Client: The target is YopX protein domain-containing protein, which may be shown here as just one domain.
Target sequence: MLKLYRFYWDAGRGGSVEGLFVEDSEVVEKYIGSDVYFGEILGKHSEVEGTLDREDLEIVTDDQEKIQWLISLMGYSLSGYNPMSYIRNNDEDDEYEEEE
Starting binder, a minibinder of 94 residues: QLSKDELYQKFFKAMFKVFELFAKDENAIKIAEKLYDKFEKAFKKTEDEEDLELLLLIYRSTIRYLAQLKKHDLSFSSPEVEKILSRFFSNENQ

Predicted complex (target, then binder):
Amino acid sequence: MLKLYRFYWDAGRGGSVEGLFVEDSEVVEKYIGSDVYFGEILGKHSEVEGTLDREDLEIVTDDQEKIQWLISLMGYSLSGYNPMSYIRNNDEDDEYEEEE
Amino acid sequence: QLSKDELYQKFFKAMFKVFELFAKDENAIKIAEKLYDKFEKAFKKTEDEEDLELLLLIYRSTIRYLAQLKKHDLSFSSPEVEKILSRFFSNENQ
């Protein structure tokens, strides 16, 4: 079931990482406990990574009609960082990492 | 619960905050203007106050993301910003 999630990390290196994204709740549950690697999104001397905890996510709404409306209106450009896109895996995909 | 007029005031104030934060950054202002135009059109068509609150939440979160990119000297031409712009401007009926 699609849900609108808010993601928040206090990265501690002069900032926070947050985002709003739509994702299937079963996919989100599958990746709780996974390692997430954002890279240097808070500056060149700061790599942001950690374990995705359930407390890092808040369900904003699960109203399917509102979610579909927002998607149709905005496309997938909701906001900020979606941790589902930064899940680290054992198959290194260096072509997807940002060098900066 | 906030009324539509109160929500519109918050939306409008968020837009002015972008101009203050991104002074002299023409790319950031252009992105923020395009986002404002899209959200304002959606806001005008919407009467449900819960839907308006969702629009405002997303708009504010996007502004904070752009502010974070500027704060950390990240280029607005990054792949993430290009994806956001592509999604906003892929449809001529914005």
């Amino acid at each position: 079931m699609l849900k609108l999630y808010r993601f928040y990390w206090d990265a501690g290196r002069g900032g926070s990482v947050e985002g709003l994204f739509v994702e299937d709740s079963e996919v989100v549950e599958k990746y709780i406990g996974s390692d997430v690697y954002f890279g240097e999104i808070l500056g060149k001397h700061s790599e942001v990574e950690g374990t995705l905890d359930r407390e890092d996510l808040e369900i904003v709404t699960d109203d399917q009609e509102k979610i579909q409306w927002l998607i149709s209106l905005m496309g997938y450009s909701l906001s900020g960082y979606n941790p589902m896109s930064y899940i680290r895996n054992n198959d290194e995909d260096d072509e997807y990492e940002e060098e900066e | 619960q906030l009324s539509k007029d109160e929500l519109y005031q918050k939306f409008f104030k968020a837009m002015f905050k972008v101009f203050e934060l991104f002074a002299k950054d023409e790319n950031a202002i252009k992105i923020a203007e395009k986002l404002y135009d899209k959200f304002e059109k959606a806001f005008k068509k919407t009467e449900d106050e819960e839907d308006l609150e969702l629009l405002l939440l997303i708009y504010r979160s996007t502004i904070r993301y752009l502010a974070q990119l500027k704060k950390h000297d990240l280029s607005f031409s990054s792949p993430e910003v290009e994806k956001i712009l592509s999604r906003f401007f892929s449809n001529e009926n914005q």
Every structure here is a computed model, and each reported effect on binding comes from a computational interface score, not an experiment.

Client: Start with L54E, R87N and F88H made together, the first on the binder's helix 3 and the others on helix 4. Do they improve binding, or are they a liability?

Consultant: They're a liability, and a large one in the prediction. In the parent sequence, Leu54 lies against the target's Lys66, Arg87 against its Ser77 and Phe88 against its Met74. With all three edits the model no longer settles on a reliable pose, so there are no new contacts to read. A likely factor is the loss of two greasy side chains at once, but the edits can't be separated. The parent sequence stays as it was.

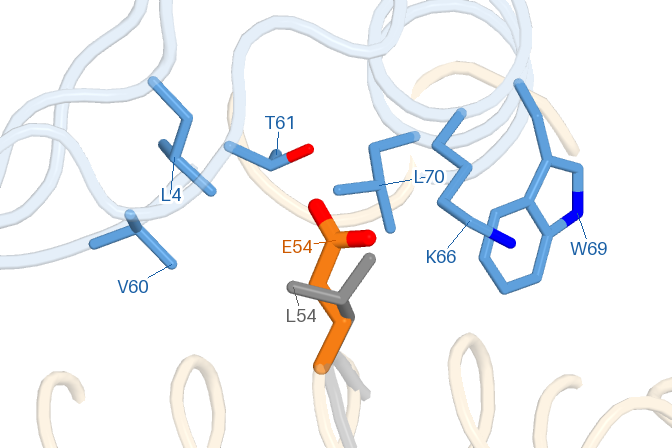
L54E laid onto the parent's pose near target Lys66, Trp69 and Leu70, with the old side chain gray, the new one orange and the target's residues blue. Dashes in these pictures mark polar contacts in a single prediction; the discussion ignores those that don't recur across predictions.

Client: What's the binding outcome of T46I, D51L and H72M together? Position 46 is in a loop, and 51 and 72 are on helix 3.

Consultant: A predicted reduction, of plain size. Ile46 gains firmer contact with the target's Trp69, which Thr46 only grazed. Asp51 had a salt bridge to the target's Lys66 and contact with Trp69; Leu51 touches both but can't pair with the charge. His72 had hydrogen-bonded to the backbone of the target's Leu42, and Met72 only rests against that residue. Binder Leu55 also loses Trp69. The swap of polar contacts for greasy ones may be what costs, though no single edit can be blamed. The parent sequence is kept.

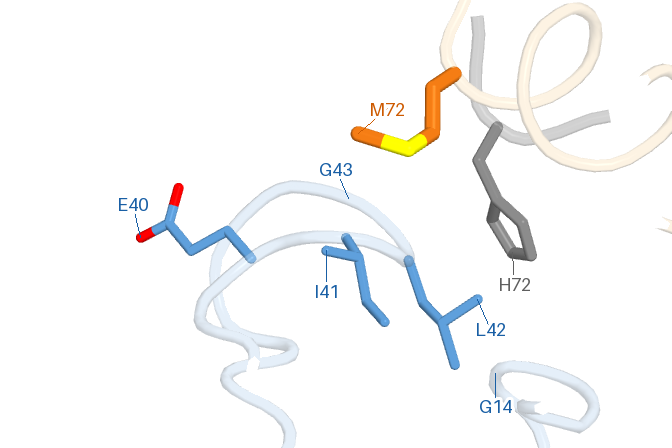
H72M beside target Leu42 and Gly43.

Client: If the R64Y variant were made, with its edit on helix 3, would it lose grip on the target?

Consultant: Yes, its grip is expected to loosen, by a plain margin. Arg64 forms a salt bridge with the target's Glu18, though it also sits near a like charge, the target's Arg6. The variant has no dependable pose, so its new contacts are unknown. Tyrosine carries no positive charge to answer Glu18, which probably matters here. The edit is dropped.

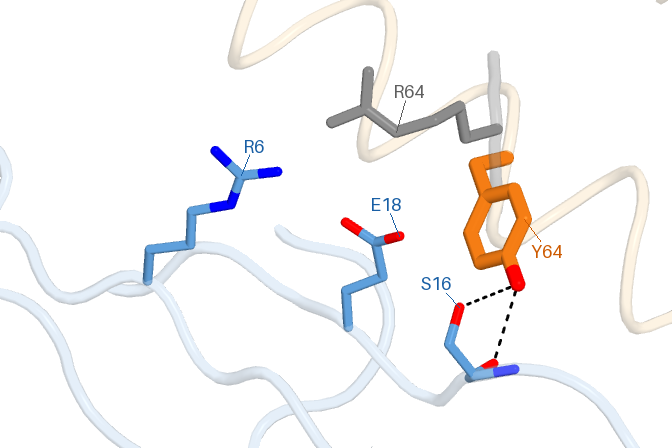
R64Y near target Arg6, Ser16 and Glu18.

Client: Would L57W, K71Q and R87I, as a set, disrupt binding to the target? The first two are on helix 3, the third on helix 4.

Consultant: Yes, binding is predicted to be badly disrupted. Leu57 nestles against the target's Leu20 and Val60, and Arg87 touches its Ser77, while Lys71 has no lasting contact. The model finds no trustworthy pose for the variant. Tryptophan is much larger than leucine and may not fit where Leu57 sits, but the set doesn't isolate it. The parent sequence is unchanged.

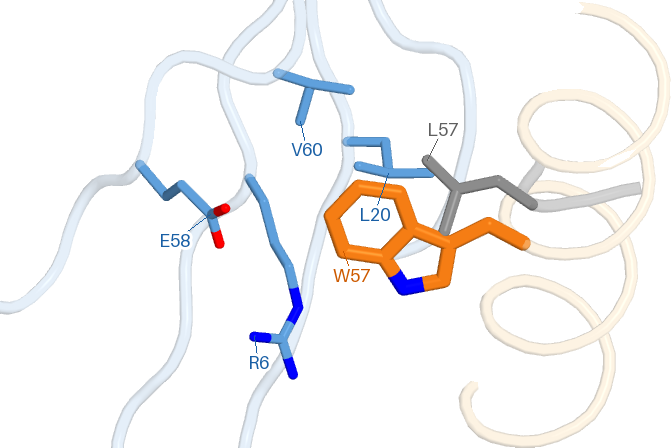
L57W near target Leu20 and Val60.

Client: Are A42L, on helix 2, and D51W and L55V, both on helix 3, likely to make the binder stickier toward the target?

Consultant: No, it's likely less sticky, by a plain margin in the prediction. Ala42 touched the target's Leu73, yet Leu42 holds no lasting contact in this model. Trp51 reaches the target's Glu65, Lys66 and Trp69, but the salt bridge from Asp51 to Lys66 is gone. Val55 still meets Trp69. Elsewhere, the binder's Asp48 loses its own salt bridge to Lys66, and Arg87 loses Ser77. Bulk at position 51 may unsettle its surroundings, though the three edits can't be told apart. None is kept.

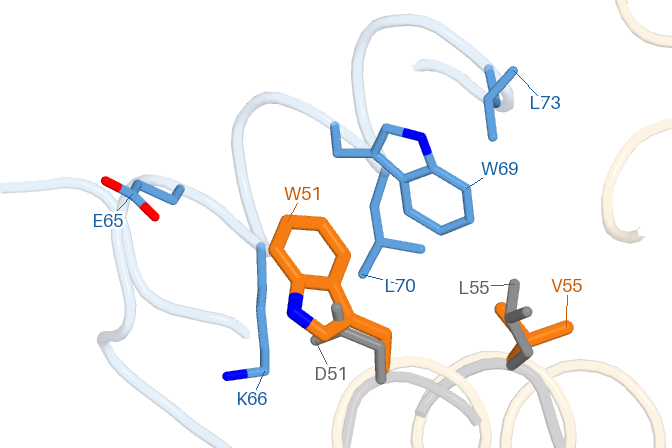
D51W and L55V near target Lys66, Trp69 and Leu73.

Client: Next, L74K, in the loop after helix 3. Does it improve binding, or is it a liability?

Consultant: It's predicted to improve binding, by a plain margin. Leu74 only grazed the target's Ile41, and Lys74 makes no lasting contact at all. The gain therefore can't be traced to a new contact. One possibility is that an exposed loop position simply suits a charged side chain better than a greasy one. Lys74 is carried forward into the parent sequence.

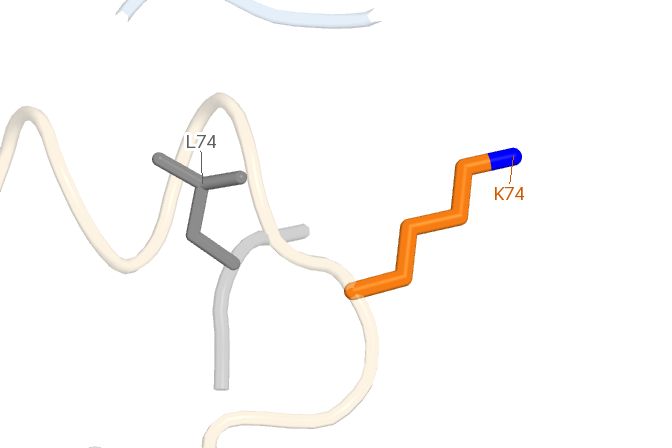
L74K, with the old binder laid onto the new pose and no target residue close enough to be drawn.

Client: With Lys74 in place, what's the binding outcome of F88L on helix 4?

Consultant: An improvement, again a plain one in the prediction. Phe88 lay against the target's Met74; Leu88 touches Met74 and Leu78 only lightly. On contacts alone this looks like a weaker arrangement, so they don't explain the result. Leucine is smaller but still greasy, which at least keeps the position's character. Leu88 joins the parent sequence.

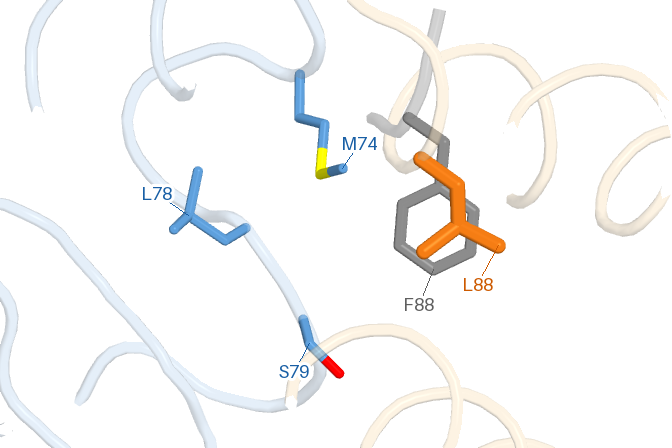
F88L near target Met74, Leu78 and Ser79.

Client: If a variant with F39H on helix 2, L55I on helix 3 and S90M on helix 4 were made, would it lose grip on the target?

Consultant: Yes, its grip is predicted to loosen a great deal. Phe39 had covered the target's Met74 and Leu55 its Trp69; neither His39 nor Ile55 keeps a lasting contact. Position 90 has none before or after. The backbone of binder Ser61 gains a hydrogen bond to the target's Ser79, but Lys38 loses one to the backbone of Leu73, and Arg64 loses contact with Glu18. Losing two greasy contacts probably hurts, without showing which edit matters more. The parent sequence stands.

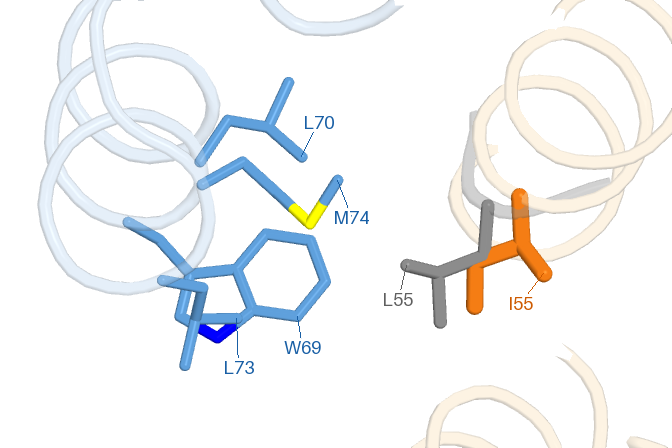
L55I near target Trp69, Leu70 and Leu73.

Client: Would L57N, alone on helix 3, disrupt binding to the target?

Consultant: Yes, binding is predicted to be severely disrupted. Leu57 rests on the target's Leu20 and Val60, both greasy. With Asn57, the model offers no reliable pose. A polar side chain is a poor match for those two neighbors, and this time no other edit clouds the comparison. Leu57 stays.

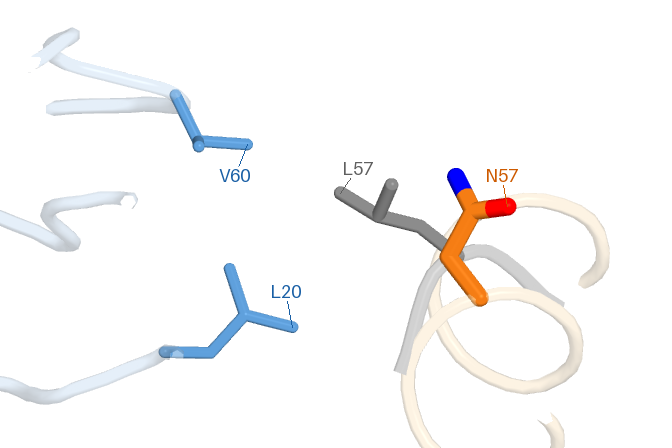
L57N near target Leu20 and Val60.

Client: Are A42L on helix 2 and D51S and H72S on helix 3 likely to make the binder stickier toward the target?

Consultant: Yes, likely stickier, by a plain margin in the prediction. Leu42 now sits firmly against the target's Leu73, which Ala42 only brushed. Ser51 trades Asp51's salt bridge to Lys66 for a hydrogen bond and keeps Trp69. Ser72 gives up the hydrogen bond to Leu42's backbone on the target and just grazes that residue. There are costs elsewhere: binder Lys38 loses its hydrogen bond to the backbone of Leu73, and Glu50 comes near a like charge, the target's Asp63. The larger greasy side chain at 42 may help, but credit can't be divided among the three. All three enter the parent sequence.

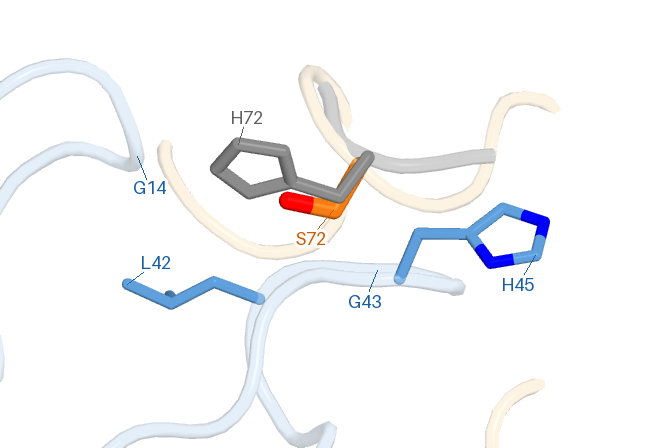
H72S near target Leu42 and Gly43.

Client: Do S51V and Q68N on helix 3, with E92S in the tail, improve binding, or are they a liability?

Consultant: They're a liability, predicted to be a large one. Ser51 hydrogen-bonds to the target's Lys66 and touches Trp69. Gln68 lightly touches Gly15, Ser16 and Leu42 on the target, and Glu92 touches nothing steadily. No dependable pose emerges for the variant. Valine can't replace serine's hydrogen bond to Lys66, which may contribute, but the edits came together. The parent sequence is retained.

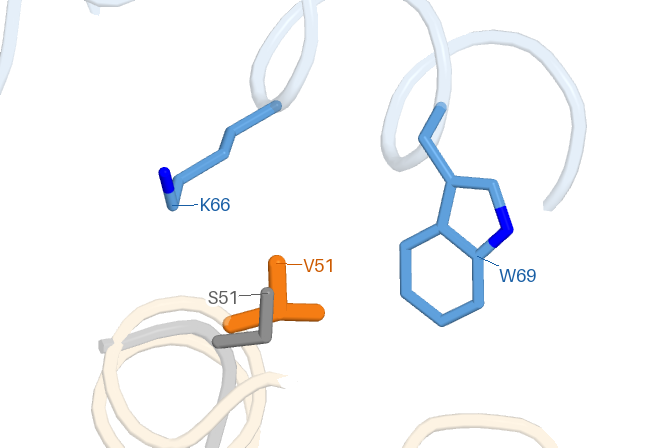
S51V near target Lys66 and Trp69.

Client: What's the binding outcome of L55F, a single edit on helix 3?

Consultant: A reduction, and a large one in the prediction. Leu55 sits against the target's Trp69. Phe55 keeps that contact and adds Leu70 and Leu73, yet binder Leu54 loses its hold on Leu70. The bigger ring may crowd its neighbor, so more contact at one position doesn't mean a better interface. Leu55 remains.

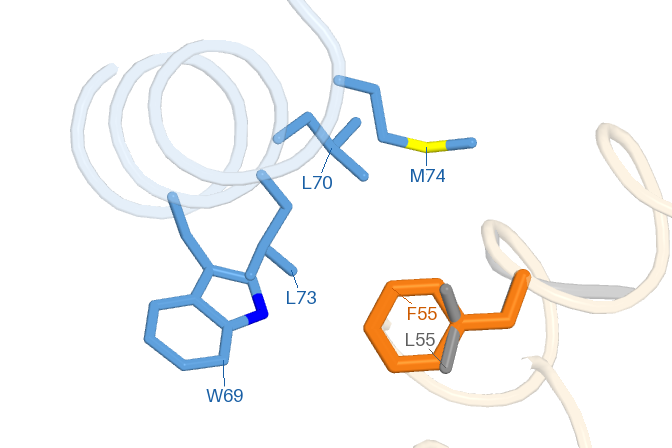
L55F near target Trp69, Leu70 and Leu73.

Client: If L42V, S61E and L88M were made together, on helices 2, 3 and 4 in turn, would the variant lose grip on the target?

Consultant: Yes, its grip is expected to loosen, by a plain margin. Val42 only brushes the target's Leu73 and Trp69, where Leu42 held Leu73 firmly. Glu61 gains a salt bridge with the target's Arg6 but sits near the like charge of Glu18, and Ser61's hydrogen bond to Ser79 is gone. Met88 makes only light contacts, including Met74. Elsewhere, Thr46 gains Trp69 and Leu54 loses Leu70. The repulsion at Glu18 may offset the new salt bridge, though the edits aren't separated. None is adopted.

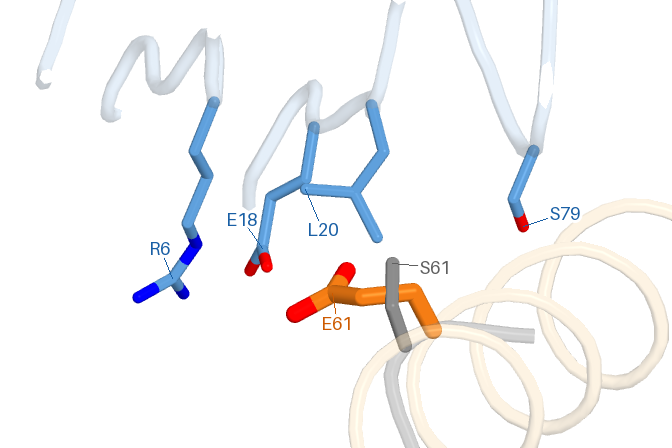
S61E near target Arg6, Glu18, Leu20 and Ser79.

Client: Would K45E, a charge reversal on helix 2, disrupt binding to the target?

Consultant: No, binding looks undisturbed in the prediction. Neither Lys45 nor Glu45 has a lasting target contact, which fits the lack of effect. Binder Ser72 does gain contact with the target's Leu42, with no visible benefit. Since nothing is gained, Lys45 stays in the parent sequence.

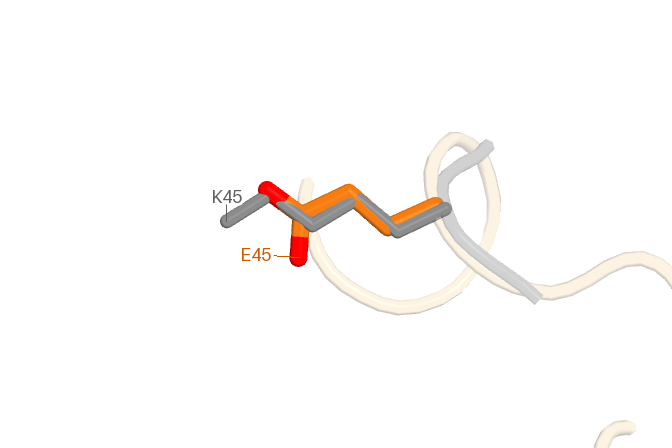
K45E, with no target residue close enough to be drawn.

Client: Is S61V, on its own on helix 3, likely to make the binder stickier toward the target?

Consultant: No, it's likely much less sticky, according to the prediction. Ser61 touches the target's Leu20 and hydrogen-bonds to Ser79. Val61 touches Glu18, Gly19, Leu20 and Ser79, but it can't make that hydrogen bond. The binder's Phe39, Leu42 and Arg64 also lose contact with Met74, Leu73 and Glu18 respectively. Losing the polar link is the likeliest local cost. Ser61 is kept.

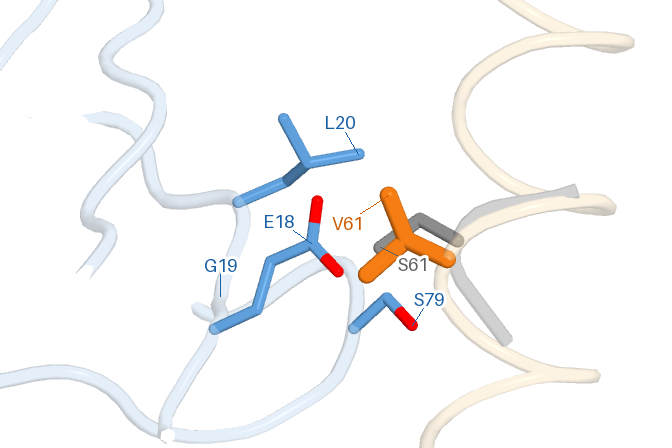
S61V near target Glu18, Gly19, Leu20 and Ser79.

Client: Take L42F on helix 2 with L57M and R64F on helix 3. Do they improve binding, or are they a liability?

Consultant: They're a liability, of plain size in the prediction. Phe42 keeps the target's Leu73 and adds Met74, and Met57 still meets Leu20 and Val60. Phe64 still touches Glu18 but loses Arg64's salt bridge to it. Thr46 gains contact with Trp69. The lost charge pairing is the clearest deficit, although the other two edits may contribute. The parent sequence holds.

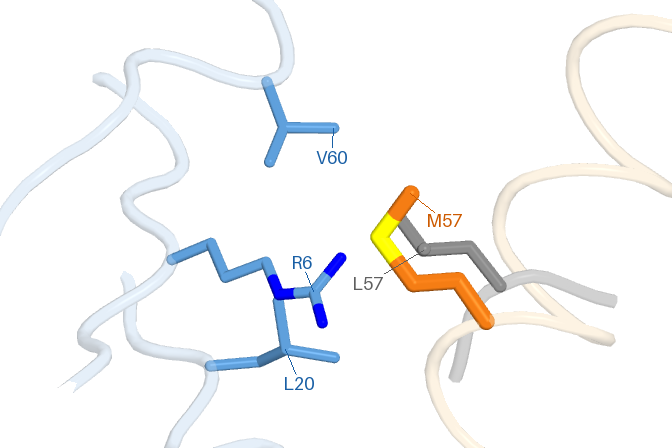
L57M near target Arg6, Leu20 and Val60.

Client: What's the binding outcome of T62A, a small trim on helix 3?

Consultant: A reduction, predicted to be large. Thr62 reaches the target's Ser79 with two hydrogen bonds, one from its backbone and one from its side chain. With Ala62 the model gives no reliable pose. Alanine has no hydroxyl, so it can't make the side-chain bond, and that is the probable reason. Thr62 stays.

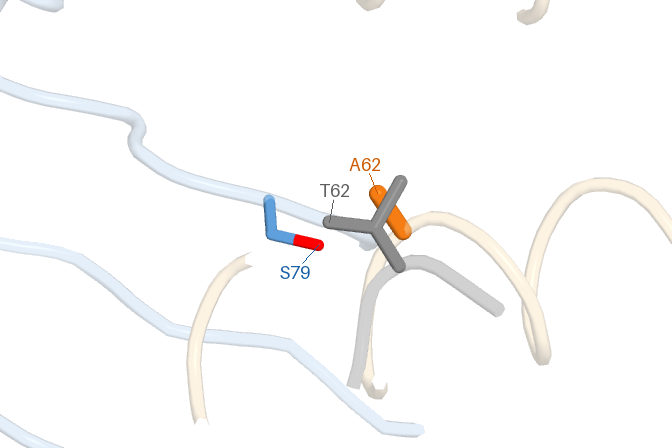
T62A near target Ser79.

Client: If the L57F variant were made, would it lose grip on the target?

Consultant: Yes, its grip is predicted to loosen, by a plain margin. Phe57 touches the same target residues as Leu57, Leu20 and Val60, but binder Leu54 loses Leu70. The larger ring may fit less comfortably, even though it is just as greasy. Leu57 is retained.

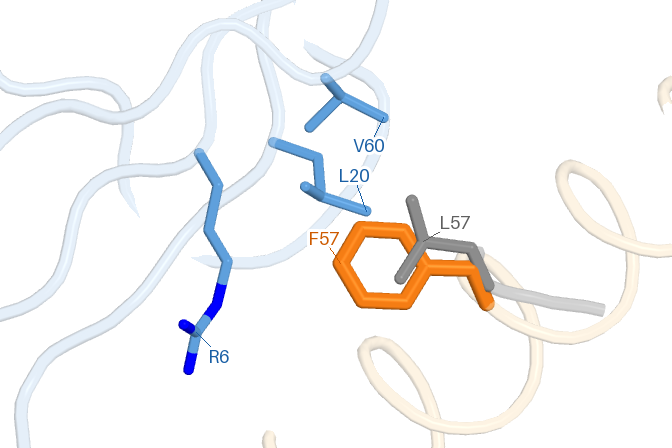
L57F near target Arg6, Leu20 and Val60.

Client: Would Y65K, also on helix 3, disrupt binding to the target?

Consultant: Yes, binding is predicted to be strongly disrupted. Tyr65 covers the target's Gly80 and Tyr81. Lys65 still touches Tyr81 and hydrogen-bonds to it, but loses Gly80. Binder Arg64 also moves away from the target's Arg6, which should ease repulsion, yet that doesn't rescue the variant. Lysine lacks an aromatic ring to set against Tyr81, a plausible cause. Tyr65 stays.

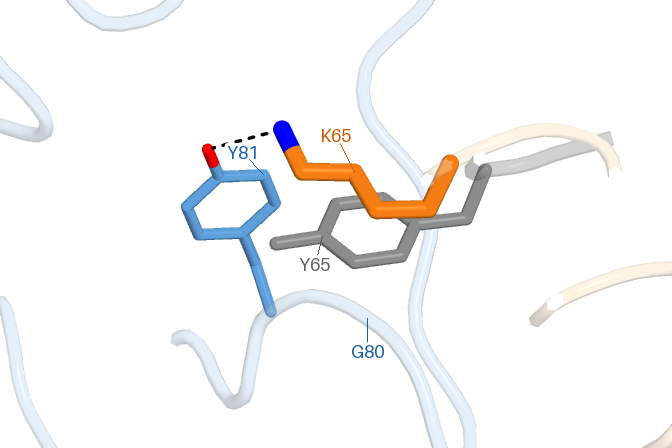
Y65K near target Gly80 and Tyr81.

Client: Which design is the best overall, and how does it differ from the start?

Consultant: It is the parent sequence as it now stands, with A42L, D51S, H72S, L74K and F88L. It is predicted to bind far better than the starting design, with a confident modelled interface.
Best design: QLSKDELYQKFFKAMFKVFELFAKDENAIKIAEKLYDKFEKLFKKTEDEESLELLLLIYRSTIRYLAQLKKSDKSFSSPEVEKILSRLFSNENQ

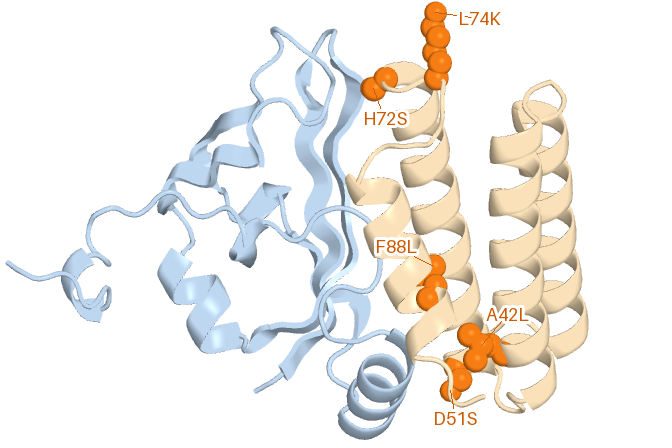
The whole final complex, target pale blue and binder pale orange, with the side chains that differ from the start as orange spheres.

Client: So what does this target want from a binder?

Consultant: The predictions favor a greasy core on helix 3, edged with specific polar contacts. Position 57 wants leucine against the target's Leu20 and Val60: asparagine and phenylalanine each fail alone, and tryptophan and methionine fail in sets. Position 55 wants leucine against Trp69; phenylalanine fails alone, while valine and isoleucine appear only in losing sets.

Keep Thr62 and Ser61 for their hydrogen bonds to Ser79, and Tyr65 for Gly80 and Tyr81. Keep Arg64 to pair with Glu18, since tyrosine alone does worse there.

Some lessons are less certain. Leucine at 42 and serine at 51 arrive in a winning set, facing Leu73 and Lys66, but leucine at 42 also appears in a losing one. At 88, leucine is favored over phenylalanine, for reasons the contacts don't show. Position 74 accepts lysine without touching the target, and 45 tolerates either charge.

What to avoid is adding bulk to the core for the sake of more contact, putting polar groups against Leu20 and Val60, or trading away the hydrogen bonds to Ser79 for greasy surface.